# Designing a minibinder for an ESX-1 secretion-associated protein

The target is an ESX-1 secretion-associated protein from Gordonia, or possibly one domain of it. Its binding site is a long, mostly helical surface, where leucines and valines are interspersed with polar and charged residues.

Target sequence: MSVEDLVYQRELWSRRAAVARECGEELGELARSLARVVEWNYFGRDCVEGQSVYDGLAALIDSGVGTLERVASDAVALAAAATGAIRELESADGVGGTLIGGQ

The starting design is a 91-residue minibinder that lays two helices along this site.

Starting sequence: MTLEEILKTIESWKESLEILEKNLAEAKEFREEIKKEGGPNSELETLEKIIEFNEKSAKILKAAINELFDLAHDINAEKVKKSLEEKKAAQ

This is the structural model for those sequences.
């Protein structure tokens, strides 16, 4: 494996880590925005019909928030794994400037 | 990450996308029911926000799944390239 191949692999993983992190941040932000939609307290709670509508909307929101939070967490974990792969490449090749002799 | 771990993530995120798409369809159906009944504008406004956020989330998730698929493709292509180089060197 050439030095040029190692540099290419590190850049590829770095770009993938950045994309995964940004995706996770965007989905996490959307999950929080969706969760805030349920903060209306006057959505017809005082009648049976209004309560049924509220329950339906809350269920849709809870399902969506839970799903987005799970994916966002997975995306963050994927970004961390990609960053770890970069560190392993740097440790194995010496191109990353392994410090020898100490200071 | 191994190729297997990436493919498992793709399948998991496709299942999550199905949930978002199902929720989006249910929200749109709910919106039509409220419009038909002449429900208050606050209910419709809430549903439009739910629909908007689910549409944005589904779009982002689809793009993220495509990025993972491209990553898996690149990993597999490198494995094939190495295998061919090893066969050539062994001859």
């Amino acid at each position: 494996m050439s030095v040029e191949d190692l540099v290419y692999q590190r850049e590829l993983w770095s770009r993938r880590a950045a994309v995964a992190r940004e995706c996770g941040e965007e989905l996490g932000e959307l999950a929080r925005s969706l969760a805030r939609v349920v903060e209306w307290n006057y959505f017809g709670r005082d009648c049976v019909e209004g309560q049924s509508v509220y329950d339906g909307l809350a269920a849709l929101i809870d399902s969506g928030v839970g799903t987005l939070e799970r994916v966002a967490s997975d995306a963050v974990a994927l970004a961390a794994a990609a960053t770890g792969a970069i560190r392993e490449l740097e440790s194995a090749d010496g191109v990353g400037g392994t410090l020898i002799g100490g200071q | 990450m191994t190729l297997e771990e990436i493919l498992k993530t793709i399948e998991s995120w496709k299942e999550s996308l199905e949930i978002l798409e199902k929720n989006l369809a249910e929200a749109k159906e709910f919106r039509e029911e409220i419009k038909k009944e002449g429900g208050p504008n606050s209910e419709l406004e809430t549903l439009e926000k739910i629909i908007e956020f689910n549409e944005k989330s589904a779009k982002i998730l689809k793009a993220a799944i495509n990025e993972l698929f491209d990553l898996a493709h690149d990993i597999n292509a490198e494995k094939v390239k190495k295998s061919l180089e090893e066969k050539k060197a062994a001859q």

Every structure and binding change here comes from a computer model that evaluates predicted interfaces, and none is measured. Each trial makes substitutions in the best binder so far, called the reference, and is compared with it.

1. W13Y/F30K/D74P/N76L is predicted to weaken binding sharply. The model cannot place this variant reliably. In the reference, binder W13 rests on target V71, D74 and A75, binder F30 covers target V53, G56 and L57, and binder D74 forms a salt bridge with target R16. Binder N76 has no steady contact. A charge on a nonpolar patch or a proline in a helix could each hurt, but the trial cannot separate the causes.

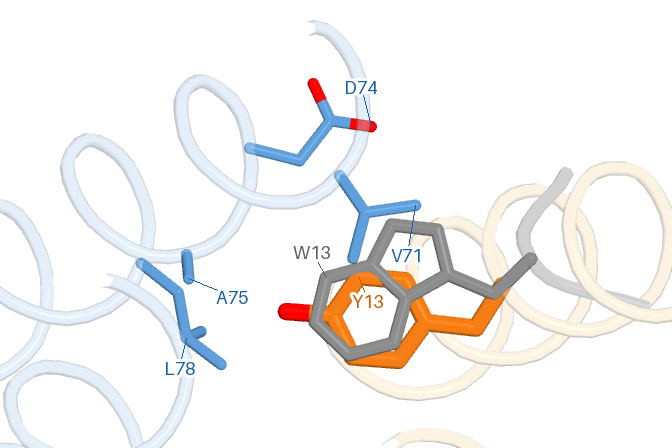
Binder W13Y near target V71, D74, A75 and L78, with the old side chain in gray, the new one in orange and target residues in blue. Dashes in these pictures mark polar contacts in a single prediction; only those that persist from model to model count as bonds in the text.

2. With I50Y, computed binding goes down. The isoleucine, in the binder's second helix, sits against target L57 and I61. Tyrosine keeps I61, reaches target L34 and L60, and hydrogen bonds to the L60 backbone. However, both it and binder L47 lose target L57, which binder T46 picks up. The larger ring may disturb the fit more than its hydrogen bond repays.

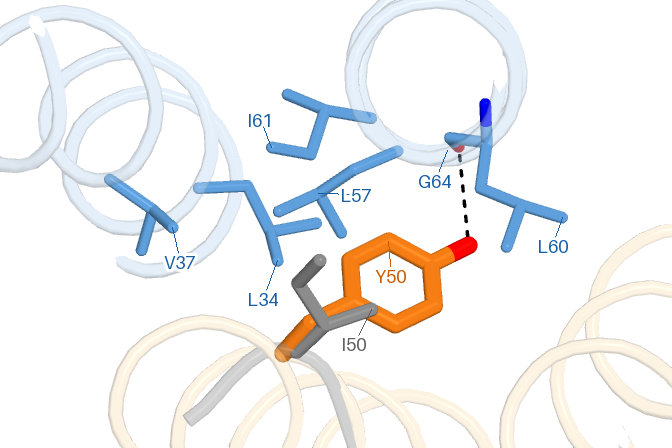
Binder I50Y among target L34, V37, L57, L60, I61 and G64.

3. F53Y is predicted to boost binding greatly. The ring, one turn further along that helix, keeps its contacts with target S33, L34 and V37 and adds L30. Binder T46 also gains target V37. No new hydrogen bond appears, so the benefit may come from a better seated ring. This variant becomes the reference.

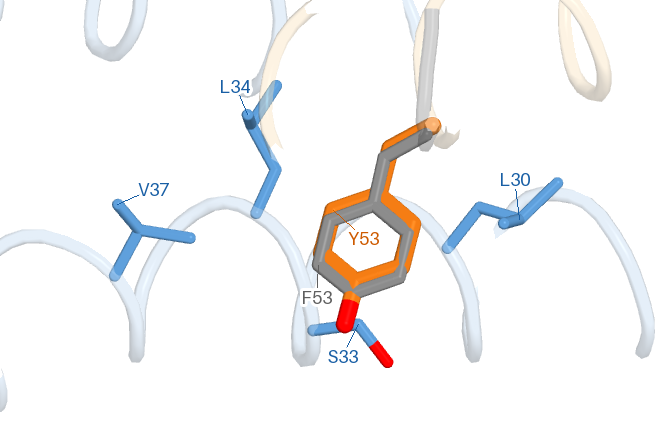
Binder F53Y beside target L30, S33, L34 and V37.

4. E43A leaves the design less likely to bind, by the model. Near the start of the second helix, the glutamate only grazes target V53, and alanine grazes V53 and L57. Farther away, new contacts form with target R16 and C23, while binder E26 loses target L60 and binder D74 loses its salt bridge. Those losses might matter, but the local contacts do not explain the drop.

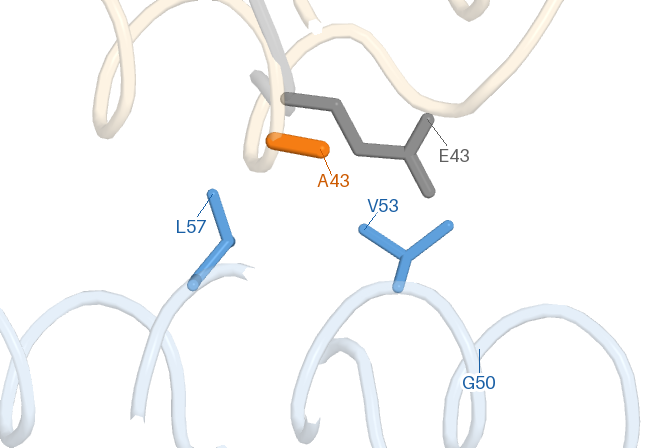
Binder E43A near target G50, V53 and L57.

5. Predicted binding is much weaker with L20Y/Y53L/N54M/L68M. Leucine at binder position 53 keeps target S33 and L34 but gives up L30 and V37. In the first helix, tyrosine at 20 keeps target L68 and trades T67 for G64. The two methionines touch what their predecessors did, and binder E67 gains a salt bridge with target R16. Losing the ring at 53 is a plausible cause, though it is not tested alone.

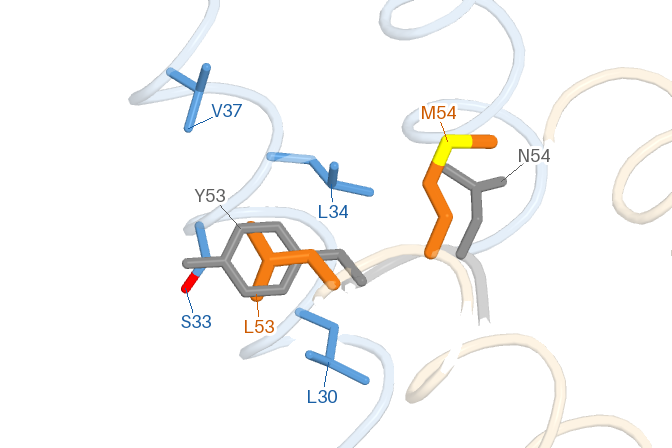
Binder Y53L and N54M near target L30, S33, L34 and V37.

6. S57F is predicted to diminish binding severely. The serine, midway along the second helix, fits against target L68, whereas the phenylalanine variant has no dependable bound structure. A hydrophobic neighbor does not guarantee space for a ring, and this one probably crowds the helices apart.

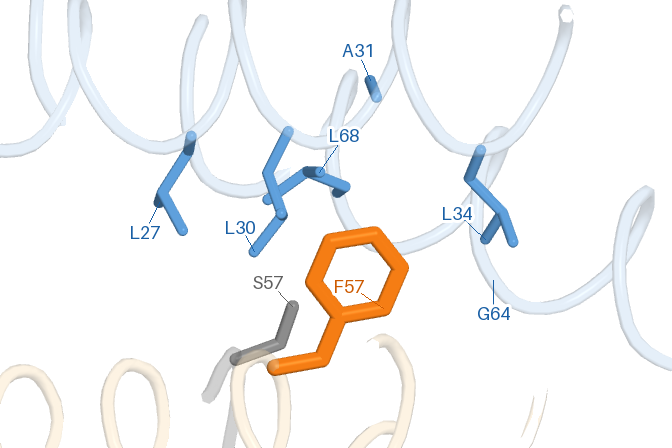
Binder S57F with target L27, L30, A31, L34, G64 and L68.

7. Computed binding goes down steeply for W13K/F30Y/K56L/L61Y. The model settles on no clear arrangement, so the new contacts are unknown. Lysine replaces the binder's broad W13 ring, and the other substitutions alter residues lying on target G56 and L57 (position 30), L30 (56) and V71 (61). Added charge at 13 or bulk at 61 could be responsible, but neither is isolated.

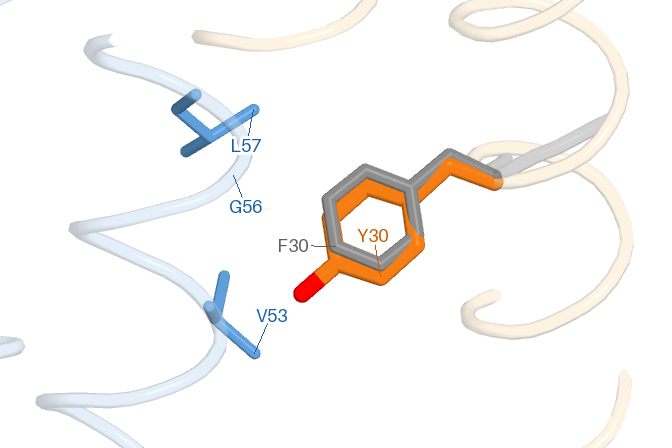
Binder F30Y, laid onto the earlier design's pose, near target V53, G56 and L57.

8. S16L/F30M/S42N/D74A makes the design far less likely to bind, by the model. Leucine at binder position 16 turns a glancing contact into packing on target T67, R70 and V71. Methionine at 30 keeps target G56 and L57 and adds V53, while position 42 still just brushes target N41. Alanine at 74 removes the salt bridge to target R16. That loss may outweigh the added packing, though any of the substitutions could contribute.

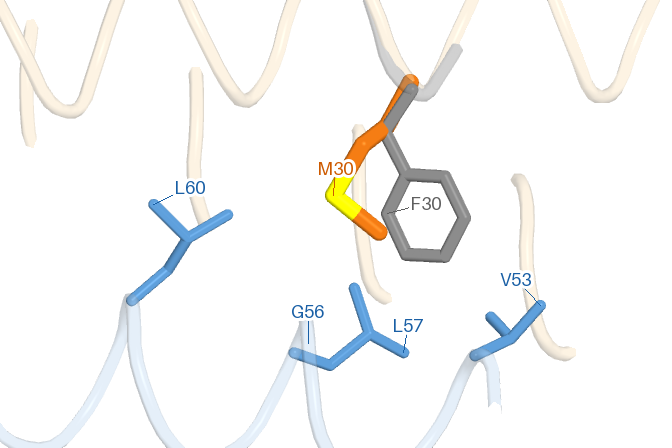
Binder F30M beside target V53, G56, L57 and L60.

9. E43A/T46A/L61I/L71Q is predicted to strengthen binding. Binder A43 and P40 now both rest on target F43, a loop residue, while the shortened side chain at 46 loosens its hold on target V37 and L57. Isoleucine at 61 keeps target V71 and adds L27. Glutamine at 71 stays on target R16 and leaves target W13, which binder M1 now touches. Smaller side chains may let the binder approach the loop, but no single substitution can take the credit, and E43A was unfavorable alone. All four carry forward into the new reference.

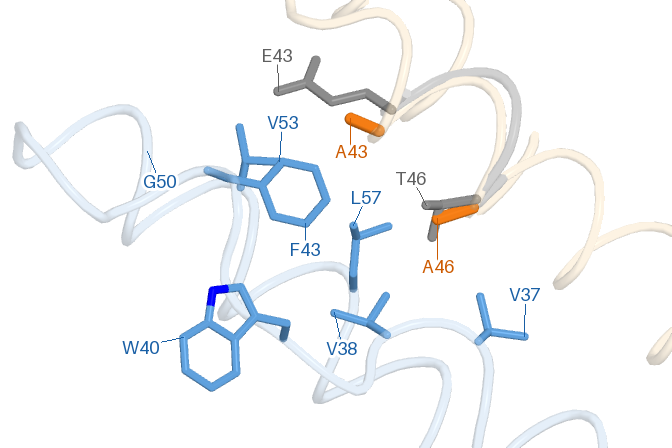
Binder T46A and E43A near target V37, V38, W40, F43, G50, V53 and L57.

10. D74E leaves predicted binding about the same. The longer acid, at the far end of the second helix, preserves the salt bridge with target R16, suggesting that either length serves. Binder T9 and I75 gain contacts with target L78 and R16, respectively, without clear benefit. The reference stays.

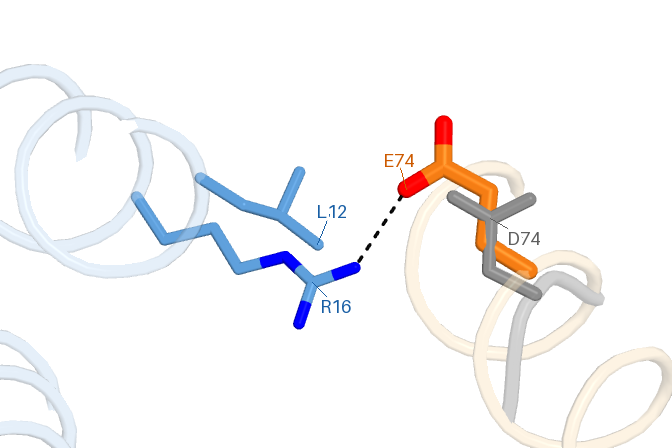
Binder D74E near target L12 and R16.

11. With S42R, computed binding hardly moves. The serine skims target Y42 and F43, and arginine lies against Y42. This position is at the edge of the interface, where a charged tip can probably stay in water.

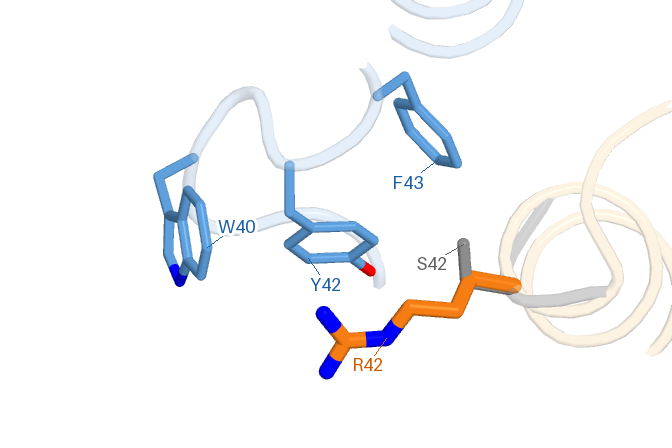
Binder S42R near target W40, Y42 and F43.

12. S42D also has little predicted effect on binding. Aspartate leans on target F43 where serine made only light contact. Since opposite charges fare alike, binder position 42 appears to have little electrostatic preference.

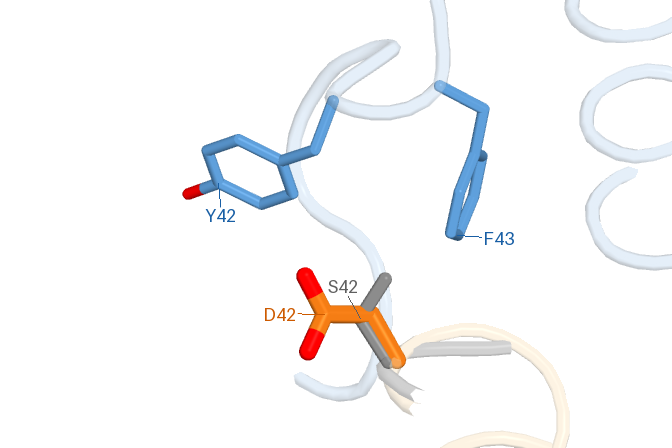
Binder S42D beside target Y42 and F43.

13. W13Y, on its own, leaves the design about as likely to bind, by the model. Tryptophan touches target V71, D74, A75 and L78 and hydrogen bonds to that D74, while tyrosine retains only V71. Binder M1 may compensate through new contacts with target R16 and A82 and a backbone hydrogen bond to A81. Although the reference has changed since trial 1, this suggests W13Y alone does not account for that drop.

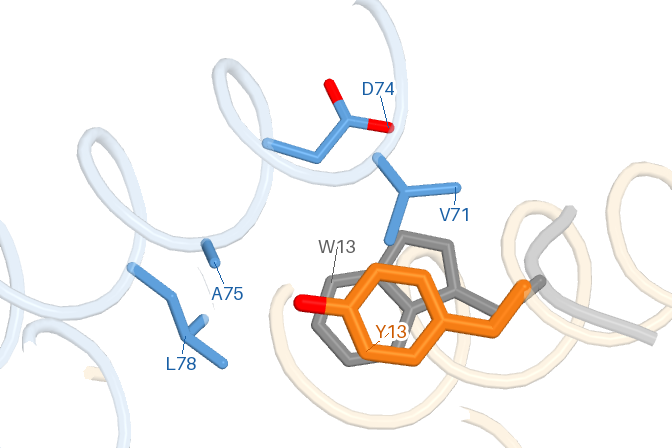
Binder W13Y beside target V71, D74, A75 and L78.

14. Predicted binding holds steady with F30H. The more polar histidine leaves the target patch of V53, G56 and L57 and only brushes L60. Binder P40 loses target F43, while binder I50 gains target L57, perhaps covering for the phenylalanine.

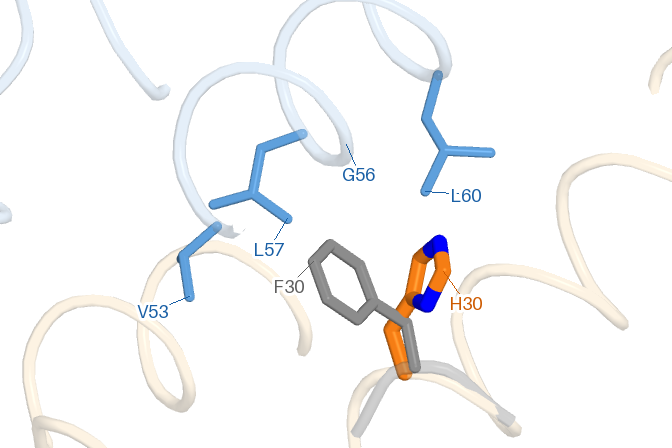
Binder F30H near target V53, G56, L57 and L60.

15. F30S makes no appreciable difference to computed binding. Serine has no lasting target contact, and binder P40 again loses target F43. With the previous trial, this suggests that the ring at binder position 30 contributes little in this reference, however well packed it looks.

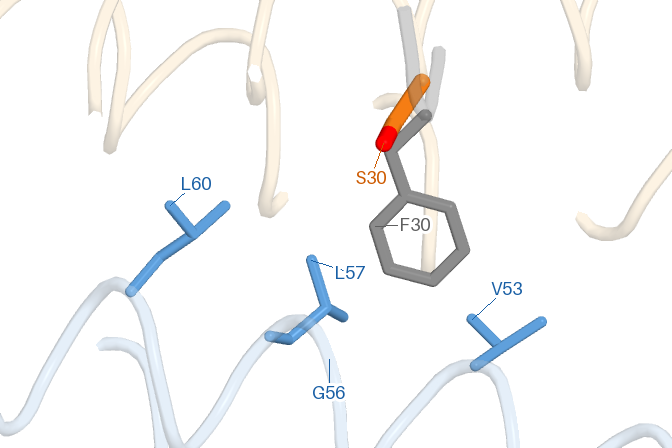
Binder F30S near target V53, G56, L57 and L60.

16. For N23S, predicted binding is essentially unchanged. In the middle of the first helix, serine keeps the asparagine's hydrogen bond to target S63 but gives up its contact with target L60. Binder M1, T9 and I50 gain contacts elsewhere. A small polar group seems sufficient here.

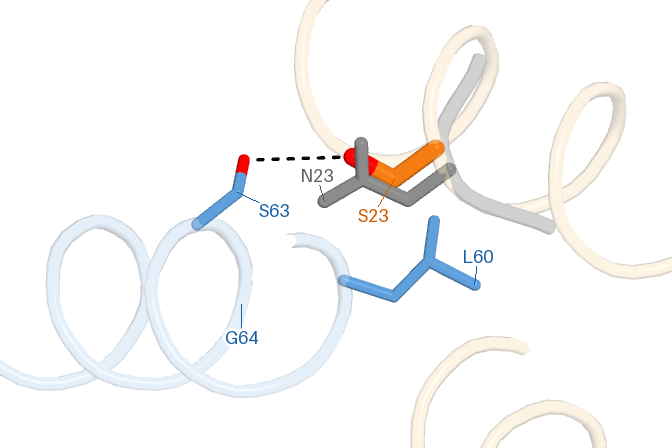
Binder N23S beside target L60, S63 and G64.

17. S16Q/E26D/A43P/I61V keeps computed binding roughly level. Glutamine at binder position 16 hydrogen bonds to target T67 and lies against T67, R70 and V71, while position 26 still just grazes target L60. Proline at 43 shifts from target F43 to V53, and valine at 61 keeps target L27 but loses V71. Binder Y53 also loses target L30. Gains and losses may cancel, and the reference stays.

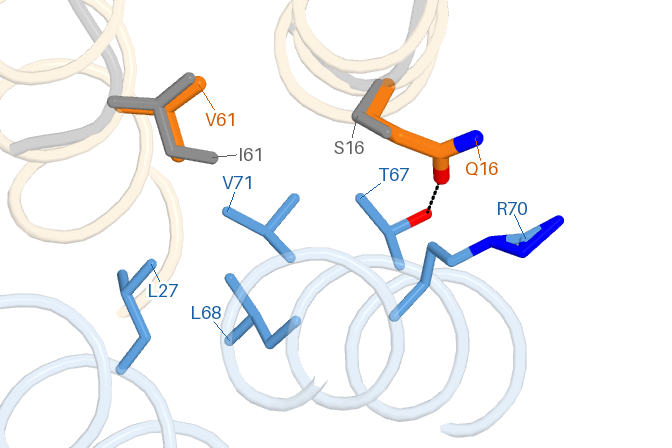
Binder S16Q and I61V near target L27, T67, L68, R70 and V71.

The best design is the one from trial 9, carrying E43A/T46A/F53Y/L61I/L71Q. Its predicted binding is much stronger than the starting design's, and the model is confident in its interface.

Final sequence: MTLEEILKTIESWKESLEILEKNLAEAKEFREEIKKEGGPNSALEALEKIIEYNEKSAKIIKAAINELFDQAHDINAEKVKKSLEEKKAAQ

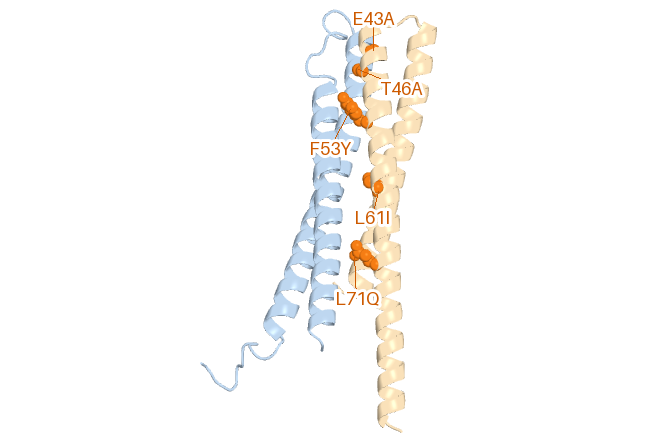
The final complex, with the target in pale blue, the binder in pale orange and the side chains that differ from the start as orange spheres.

The predictions favor a closely fitted, mostly hydrophobic interface led by the binder's second helix. The clearest preference is for tyrosine at binder position 53, against target L30, S33, L34 and V37. Around it, they favor isoleucine over tyrosine at 50, facing target L34, V37 and I61, and a small side chain at 57, facing target L68. An aliphatic residue at 61 fits beside target L27 and V71, although I61 is favored only as part of a set with A43, A46 and Q71.

At the end of that helix, either acid at binder position 74 pairs with target R16, and the designs that lose this bridge are predicted to bind more weakly, though other things change in them too. On the first helix, the model accepts tryptophan or tyrosine at 13 near target V71 and a small hydrogen-bonding residue at 23 for target S63, while binder L20 stays on target T67 and L68. Binder positions 30 and 42 tolerate varied side chains. The predictions argue against bulky rings at 50 and 57, against E43A alone and, more tentatively, against removing the ring at 53 or the acid at 74.